A glutamine on an exposed helix, with acidic residues to one side and alanines to the other, marks the middle of this site. The target is a DNA polymerase III delta subunit C-terminal domain-containing protein from Vibrio ishigakensis, possibly just one domain of it, and the binder is a nanobody. No experiment stands behind these structures or binding outcomes; all are predictions.

Target sequence: MLDELSSWLDKQGEGNMPELYKVLSAGAPLQLLEFGKKNDAFEQSLAAIEQFLQADFAHPNDFTSVVLKGDTISLLSAISISLLELQKSYFAPTQSVESHQTLRSLKSKLDYQQAFDMTQRLNQLVEQLTTHTGLNQELLISQWLIESKC

Starting nanobody: QVQLQESGGGLVQAGGSLRLSCAASGRTSSVTAMGWFRQAPGKEREFVAAIYLSSGATYDADSVKGRFAISRDNAKNTVYLQMNSLKPEDTAVYYCAALSVGGSSQTLENYDYWGQGTQVTVSS

Co-folded model of the target and the binder:
Amino acid sequence: MLDELSSWLDKQGEGNMPELYKVLSAGAPLQLLEFGKKNDAFEQSLAAIEQFLQADFAHPNDFTSVVLKGDTISLLSAISISLLELQKSYFAPTQSVESHQTLRSLKSKLDYQQAFDMTQRLNQLVEQLTTHTGLNQELLISQWLIESKC
Amino acid sequence: QVQLQESGGGLVQAGGSLRLSCAASGRTSSVTAMGWFRQAPGKEREFVAAIYLSSGATYDADSVKGRFAISRDNAKNTVYLQMNSLKPEDTAVYYCAALSVGGSSQTLENYDYWGQGTQVTVSS
Repeated sequence: MLDELSSWLDKQGEGNMPELYKVLSAGAPLQLLEFGKKNDAFEQSLAAIEQFLQADFAHPNDFTSVVLKGDTISLLSAISISLLELQKSYFAPTQSVESHQTLRSLKSKLDYQQAFDMTQRLNQLVEQLTTHTGLNQELLISQWLIESKC
Repeated sequence: QVQLQESGGGLVQAGGSLRLSCAASGRTSSVTAMGWFRQAPGKEREFVAAIYLSSGATYDADSVKGRFAISRDNAKNTVYLQMNSLKPEDTAVYYCAALSVGGSSQTLENYDYWGQGTQVTVSS
């Protein structure tokens, strides 16, 4: 488990390891191992969130499609950690946010309370998806993103 | 919508280096990643390298890992492919491509916009 994460980090660290990825990998939970296998989908998921929140009349299907094609729990968990970094950035300089243009953009669009609520609802969604079967995952994930715009 | 223009291709001796450039214009704010693909004679187009413009995260094909490096200059809406230790097997038309949202940067079918391609020929 940790050996696979370390090997994956070595391949990603060939001179261009983003600060956010260092935070994600330091968490070393099982979902981060799966995130390491799907980190391209992670970048896509963050971009989809940003584009959805910037658009006047947007549909969340780009986001839900990316997340459902990948390792859903690992991606949502990585997004939750990224939103925690965003929350920290309202109170102190946070390199993982300052070095990631998408997170800087989200910081300018969301205030602290919105980022907090968004994170809390995401954590509840992840718990729900990990403890139950037969759920309509596409609907629940879409609902989470739609509610983040309110 | 997004126009891509490659440059920097040419003829080079084995062991040499080239740097490809790809300038993006148009509605570039929707572009999340840019990448390079190549198509050798008689082969299918294949992934070479990609970079996410927001984070700088990069992905390289195993066949070029350690020899090629993709980089970006967001101020110029330009990505570069530094190609070192070139081999005759690297001979191909190199295409720049841009990806919005909707899939892996390593998958050809997910890319929305393509350049015209630039020829790289590596002589033995």

Numbering runs sequentially along each chain, without an antibody scheme. The central glutamine is target Q44, in a helical stretch with D40, E43, A47, A48 and Q51. Every mutation is in the binder, and each mutant is compared with the working design, the best one so far.

S55→D in CDR2 is predicted to hurt binding badly. Serine hydrogen-bonds to target E43 and rests against target H100, while the mutant has no reliable docked structure. Aspartate probably replaces a hydrogen-bond donor with a charge that repels E43.

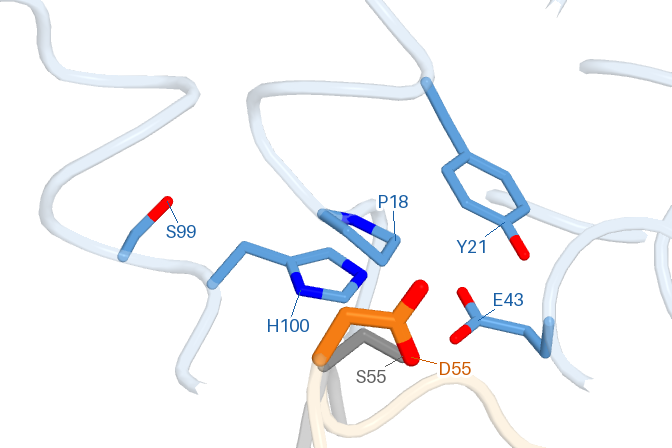
S55→D laid onto the earlier pose near target E43 and H100, with the old side chain gray, the new one orange and target residues blue. The close-ups each come from a single predicted structure, whose polar contacts are dashed; the description keeps to bonds found in a majority of the models.

L99→T in CDR3 leaves the working design with a large predicted advantage. Leucine only grazes target Q44, yet the mutant cannot be placed with confidence. So faint a contact does not explain the loss; leucine may support the loop's shape.

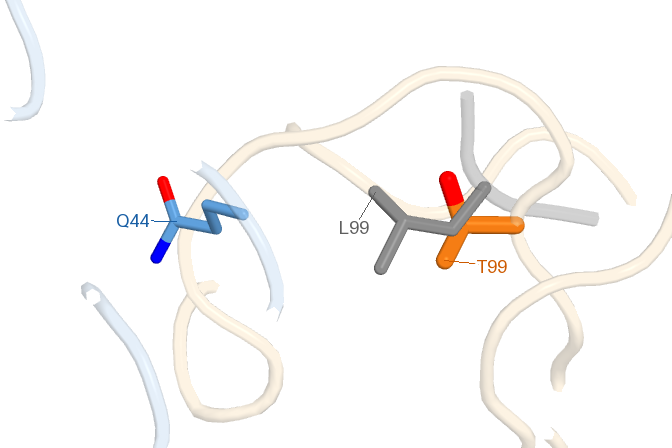
L99→T beside target Q44.

With G103→L, also in CDR3, computed binding is far down. The glycine backbone hydrogen-bonds to target Q44, and no dependable complex emerges with leucine. This close approach may leave little room for a side chain.

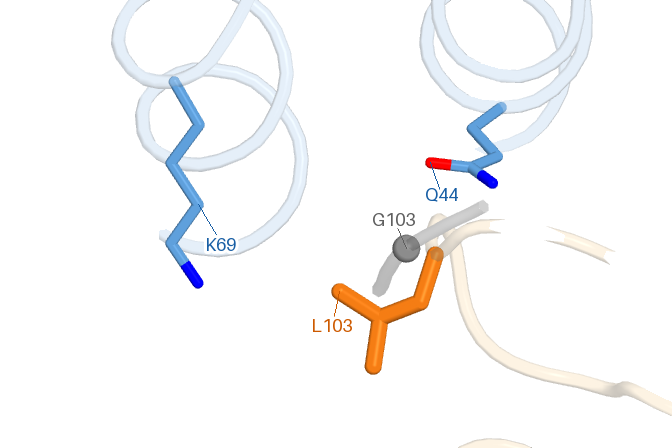
G103→L with target Q44 and K69.

S55→T strongly disfavors binding in the model. Threonine retains a hydroxyl that could serve target E43, but the mutant's placement is uncertain. Its extra methyl group may crowd the spot.

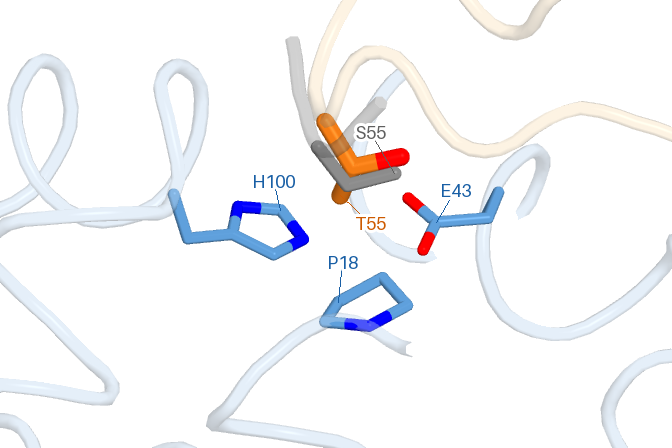
S55→T near target P18, E43 and H100.

Q106→R in CDR3 is expected to make binding neither stronger nor weaker. Glutamine skims target D40, and arginine skims both D40 and K37 without forming a salt bridge. Q106 stays.

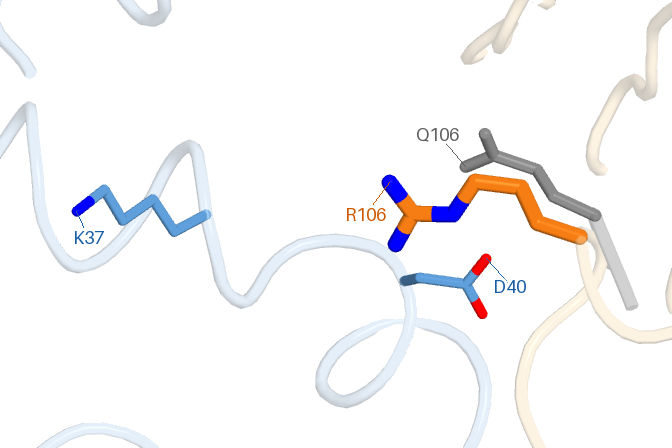
Q106→R near target K37 and D40.

After S55→K, predicted affinity is much lower. Lysine could in principle pair with target E43, but no trustworthy pose replaces the serine's. With aspartate and threonine also losing, size and geometry seem to matter more here than opposite charge.

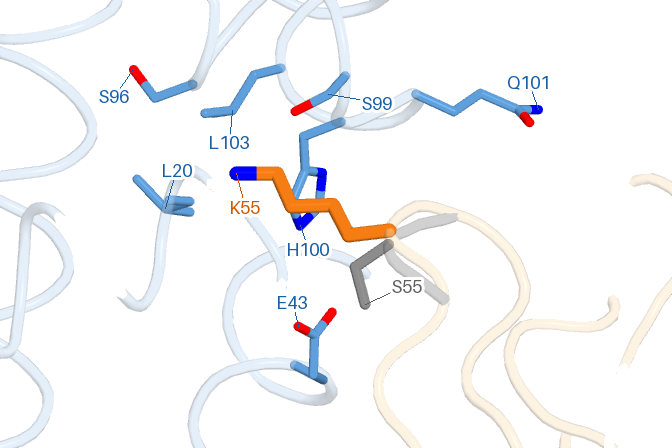
S55→K laid onto the earlier pose near target E43, S99, H100 and Q101.

Y52→F in CDR2 does heavy damage to predicted binding. Tyrosine lies against target D40, E43 and Q44 and hydrogen-bonds to D40 and Q44, whereas the mutant does not dock convincingly. Only the hydroxyl is removed, which suggests that the ring alone cannot satisfy this polar patch.

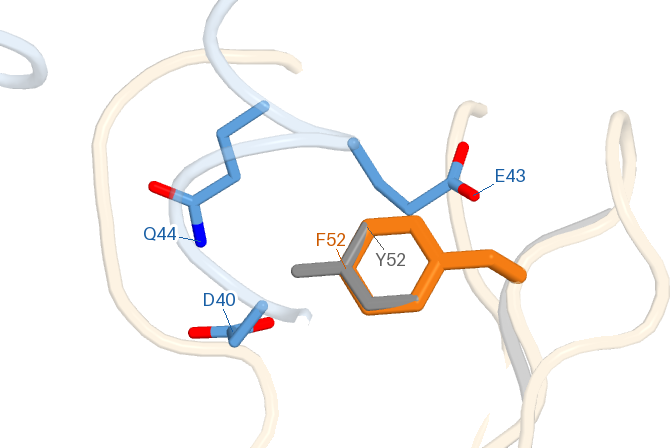
Y52→F with target D40, E43 and Q44.

Y59→H in CDR2 gives the mutant a large predicted advantage over the working design. Tyrosine leans on target D40; histidine instead lies against target K37 and hydrogen-bonds to target N39. Elsewhere, binder A57 gains contact with target P18, binder Y52 loses its packing against Q44, and binder V101 draws away from target A47 and A48. The smaller polar ring seems to let the nanobody settle differently. H59 enters the working design.

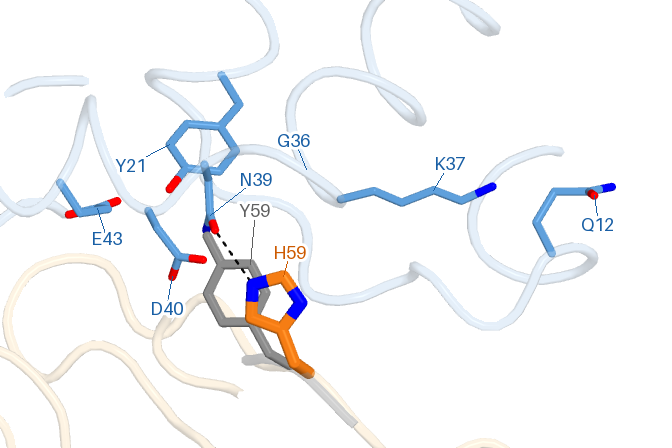
Y59→H among target K37, N39 and D40.

With S30→Y in CDR1, computed binding is up. Serine hardly reaches target Q51, while tyrosine sits against it, plausibly because the ring spans the gap and offers the glutamine a broad face. Y30 is carried forward.

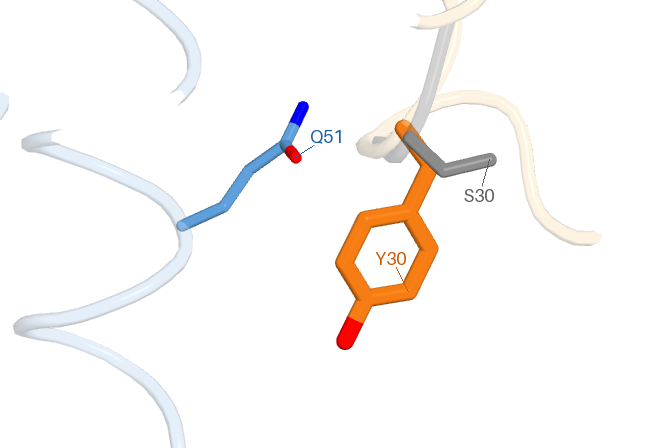
S30→Y beside target Q51.

Y30→E strongly disfavors modelled binding. The ring's packing against target Q51 dwindles to a passing touch. Glutamate lacks the flat surface and adds negative charge near an acidic site, either of which could contribute. Y30 stays.

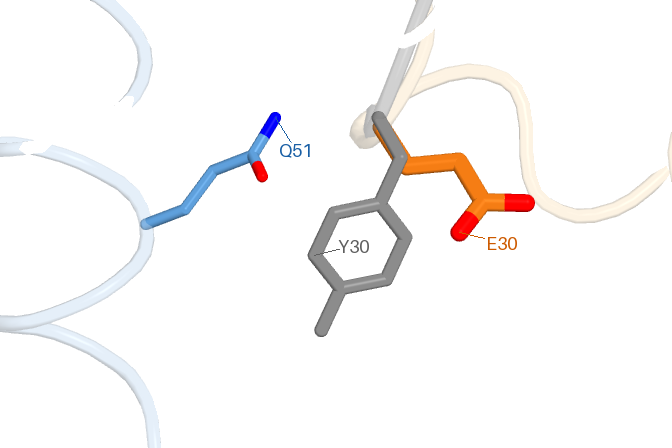
Y30→E beside target Q51.

V101→L in CDR3 is expected to make binding stronger. In the current pose, valine only brushes target Q44, Q51, D62 and V66. Leucine fits against Q44 and D62, so its extra reach probably fills space that valine leaves open. L101 joins the working design.

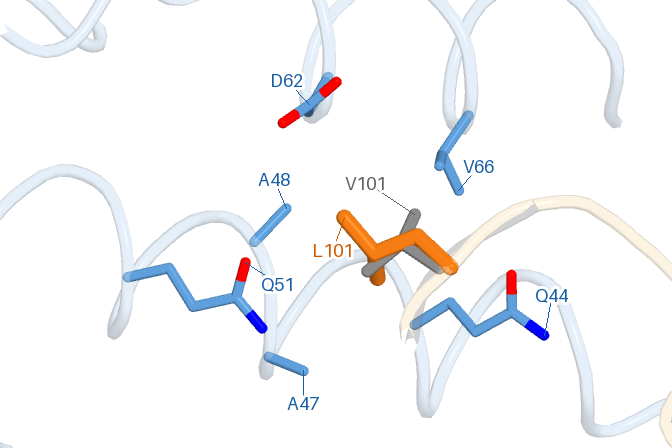
V101→L among target Q44, Q51, D62 and V66.

After L99→I, predicted affinity is far lower. Leucine's contact with target Q44 is still marginal, and the mutant has no reliable pose. Isoleucine and threonine both branch next to the backbone, which may disturb CDR3, though the contacts cannot confirm this.

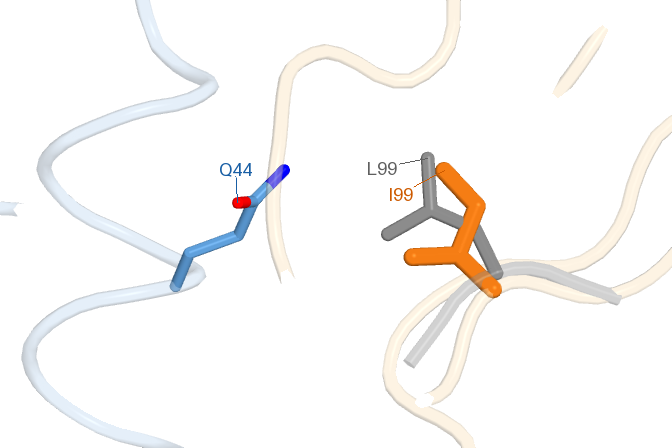
L99→I laid onto the earlier pose beside target Q44.

G103→L, now tested in the updated working design, is predicted to hurt binding severely. Leucine meets target K69, but the backbone hydrogen bond to target Q44 disappears. Binder L101 also loses Q44, binder T32 loses target A47, and binder Y52 loses target N39. The bulk appears to push the loop off the helix.

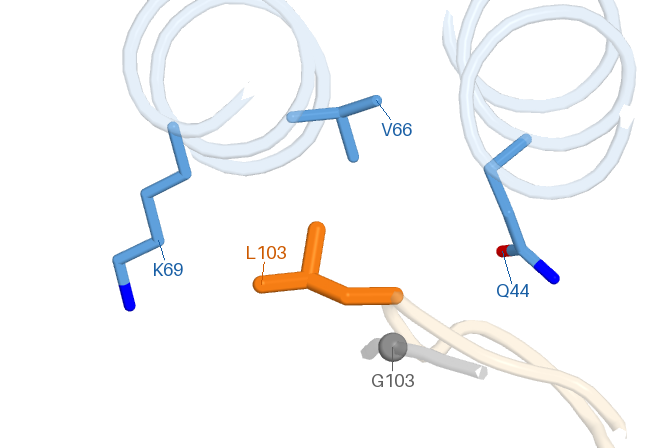
G103→L with target Q44, V66 and K69.

S55→G leaves the working design far ahead in predicted binding. Serine now nestles against target P18 while still hydrogen-bonding to target E43, and the glycine mutant cannot be positioned reliably. Smallness alone is apparently not enough: the position seems to need the hydroxyl too.

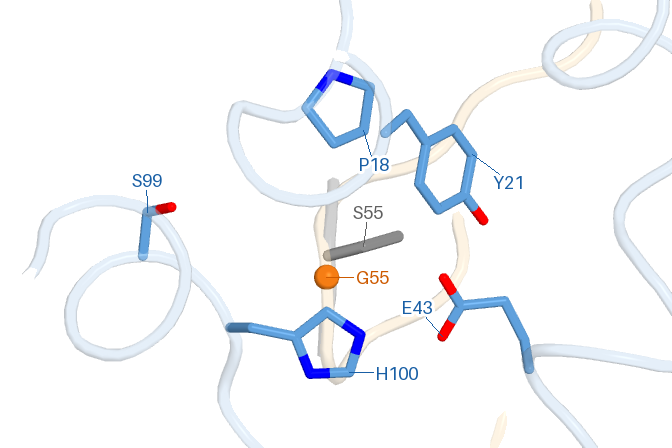
S55→G near target P18, Y21 and E43.

With the reversion H59→Y, computed binding is sharply down. Tyrosine lies against target N39 and D40, giving up histidine's hydrogen bond to N39 and its contact with target K37. Binder Y52 and L101 gain packing against target Q44 and A48 respectively, but Y52 loses N39, binder A57 leaves target P18, and binder S54 loses its hydrogen bond to the target T102 backbone. This supports the idea that position 59 influences how all of CDR2 sits. H59 stays.

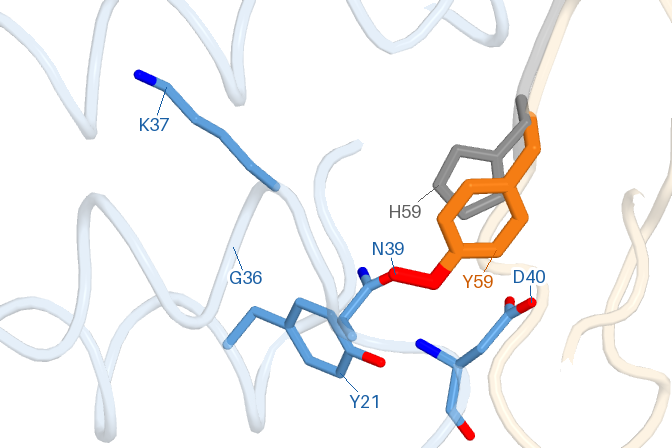
H59→Y among target K37, N39 and D40.

T32→L in CDR1 strongly disfavors binding in the prediction. Threonine fits against target Q44 and A47, whereas leucine makes only glancing contact with them and with Q51. Binder L101 also loses its packing against target Q44 and D62, and binder G102 its backbone hydrogen bond to Q44. The larger side chain probably props the surfaces apart.

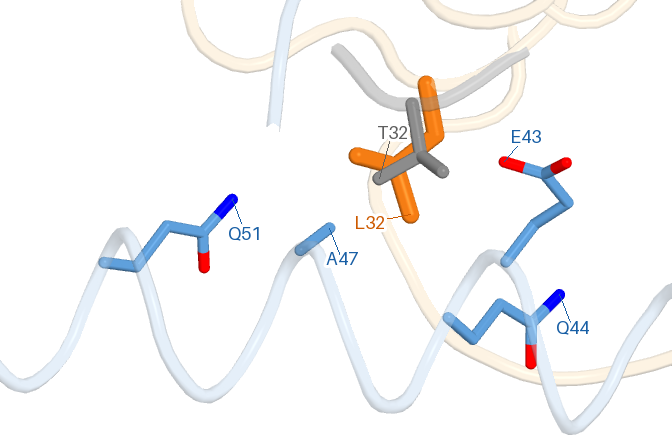
T32→L near target Q44, A47 and Q51.

G103→A is expected to make binding weaker. The backbone hydrogen bond to target Q44 survives, and new ones form from binder T32 to Q44 and from binder S54 to target H100 and the Q101 backbone. However, binder Y52 loses its hydrogen bond to Q44 and its packing against target N39, and S54 no longer lies against Q101. Even a methyl group seems to shift the fit, though at less cost than leucine. G103 stays.

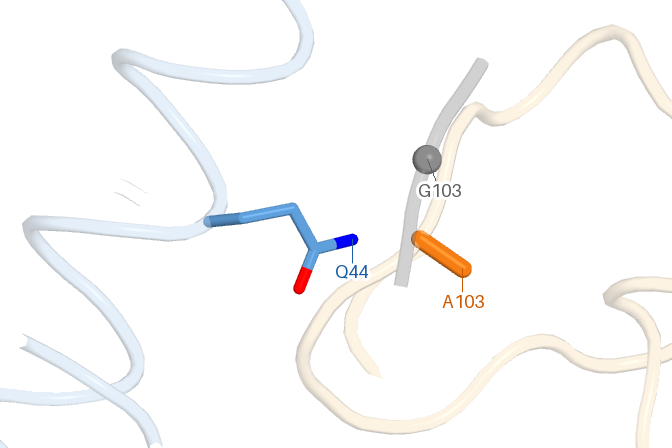
G103→A beside target Q44.

The best design overall carries S30→Y + Y59→H + V101→L. It is predicted to bind far better than the starting nanobody, and its interface is modelled with confidence.

Final nanobody: QVQLQESGGGLVQAGGSLRLSCAASGRTSYVTAMGWFRQAPGKEREFVAAIYLSSGATHDADSVKGRFAISRDNAKNTVYLQMNSLKPEDTAVYYCAALSLGGSSQTLENYDYWGQGTQVTVSS

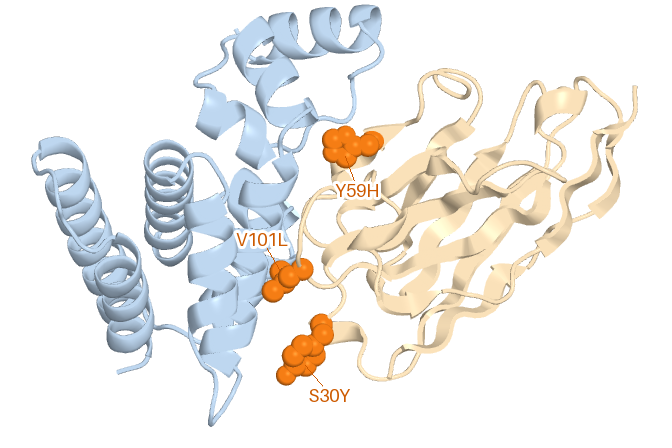
The whole final complex, with the target pale blue, the binder pale orange and the side chains that differ from the start as orange spheres.

The predictions favor a binder that closely surrounds target Q44, with hydrogen bonds from Y52 and the G102 and G103 backbone, and packing from a compact T32 and the longer L101, which also reaches target D62. Along the acidic stretch they favor hydroxyls: binder Y52 and S105 for target D40, and binder S55 for target E43. At the flanks they prefer histidine at binder 59 for target K37 and N39, and tyrosine at binder 30 for target Q51. The final model also has binder S54 and N74 hydrogen-bonding to target Q101, binder A57 against target P18 and Y21, and binder K65 in a salt bridge with target E14, though no mutant tests these positions, or 102 and 105.

The changes to avoid, by these predictions, are added bulk at binder 32 or 103, removing the Y52 hydroxyl, replacing S55, glutamate at 30, tyrosine at 59, and threonine or isoleucine in place of L99. Positive charge brings no predicted gain at 55 or 106, despite the nearby acids.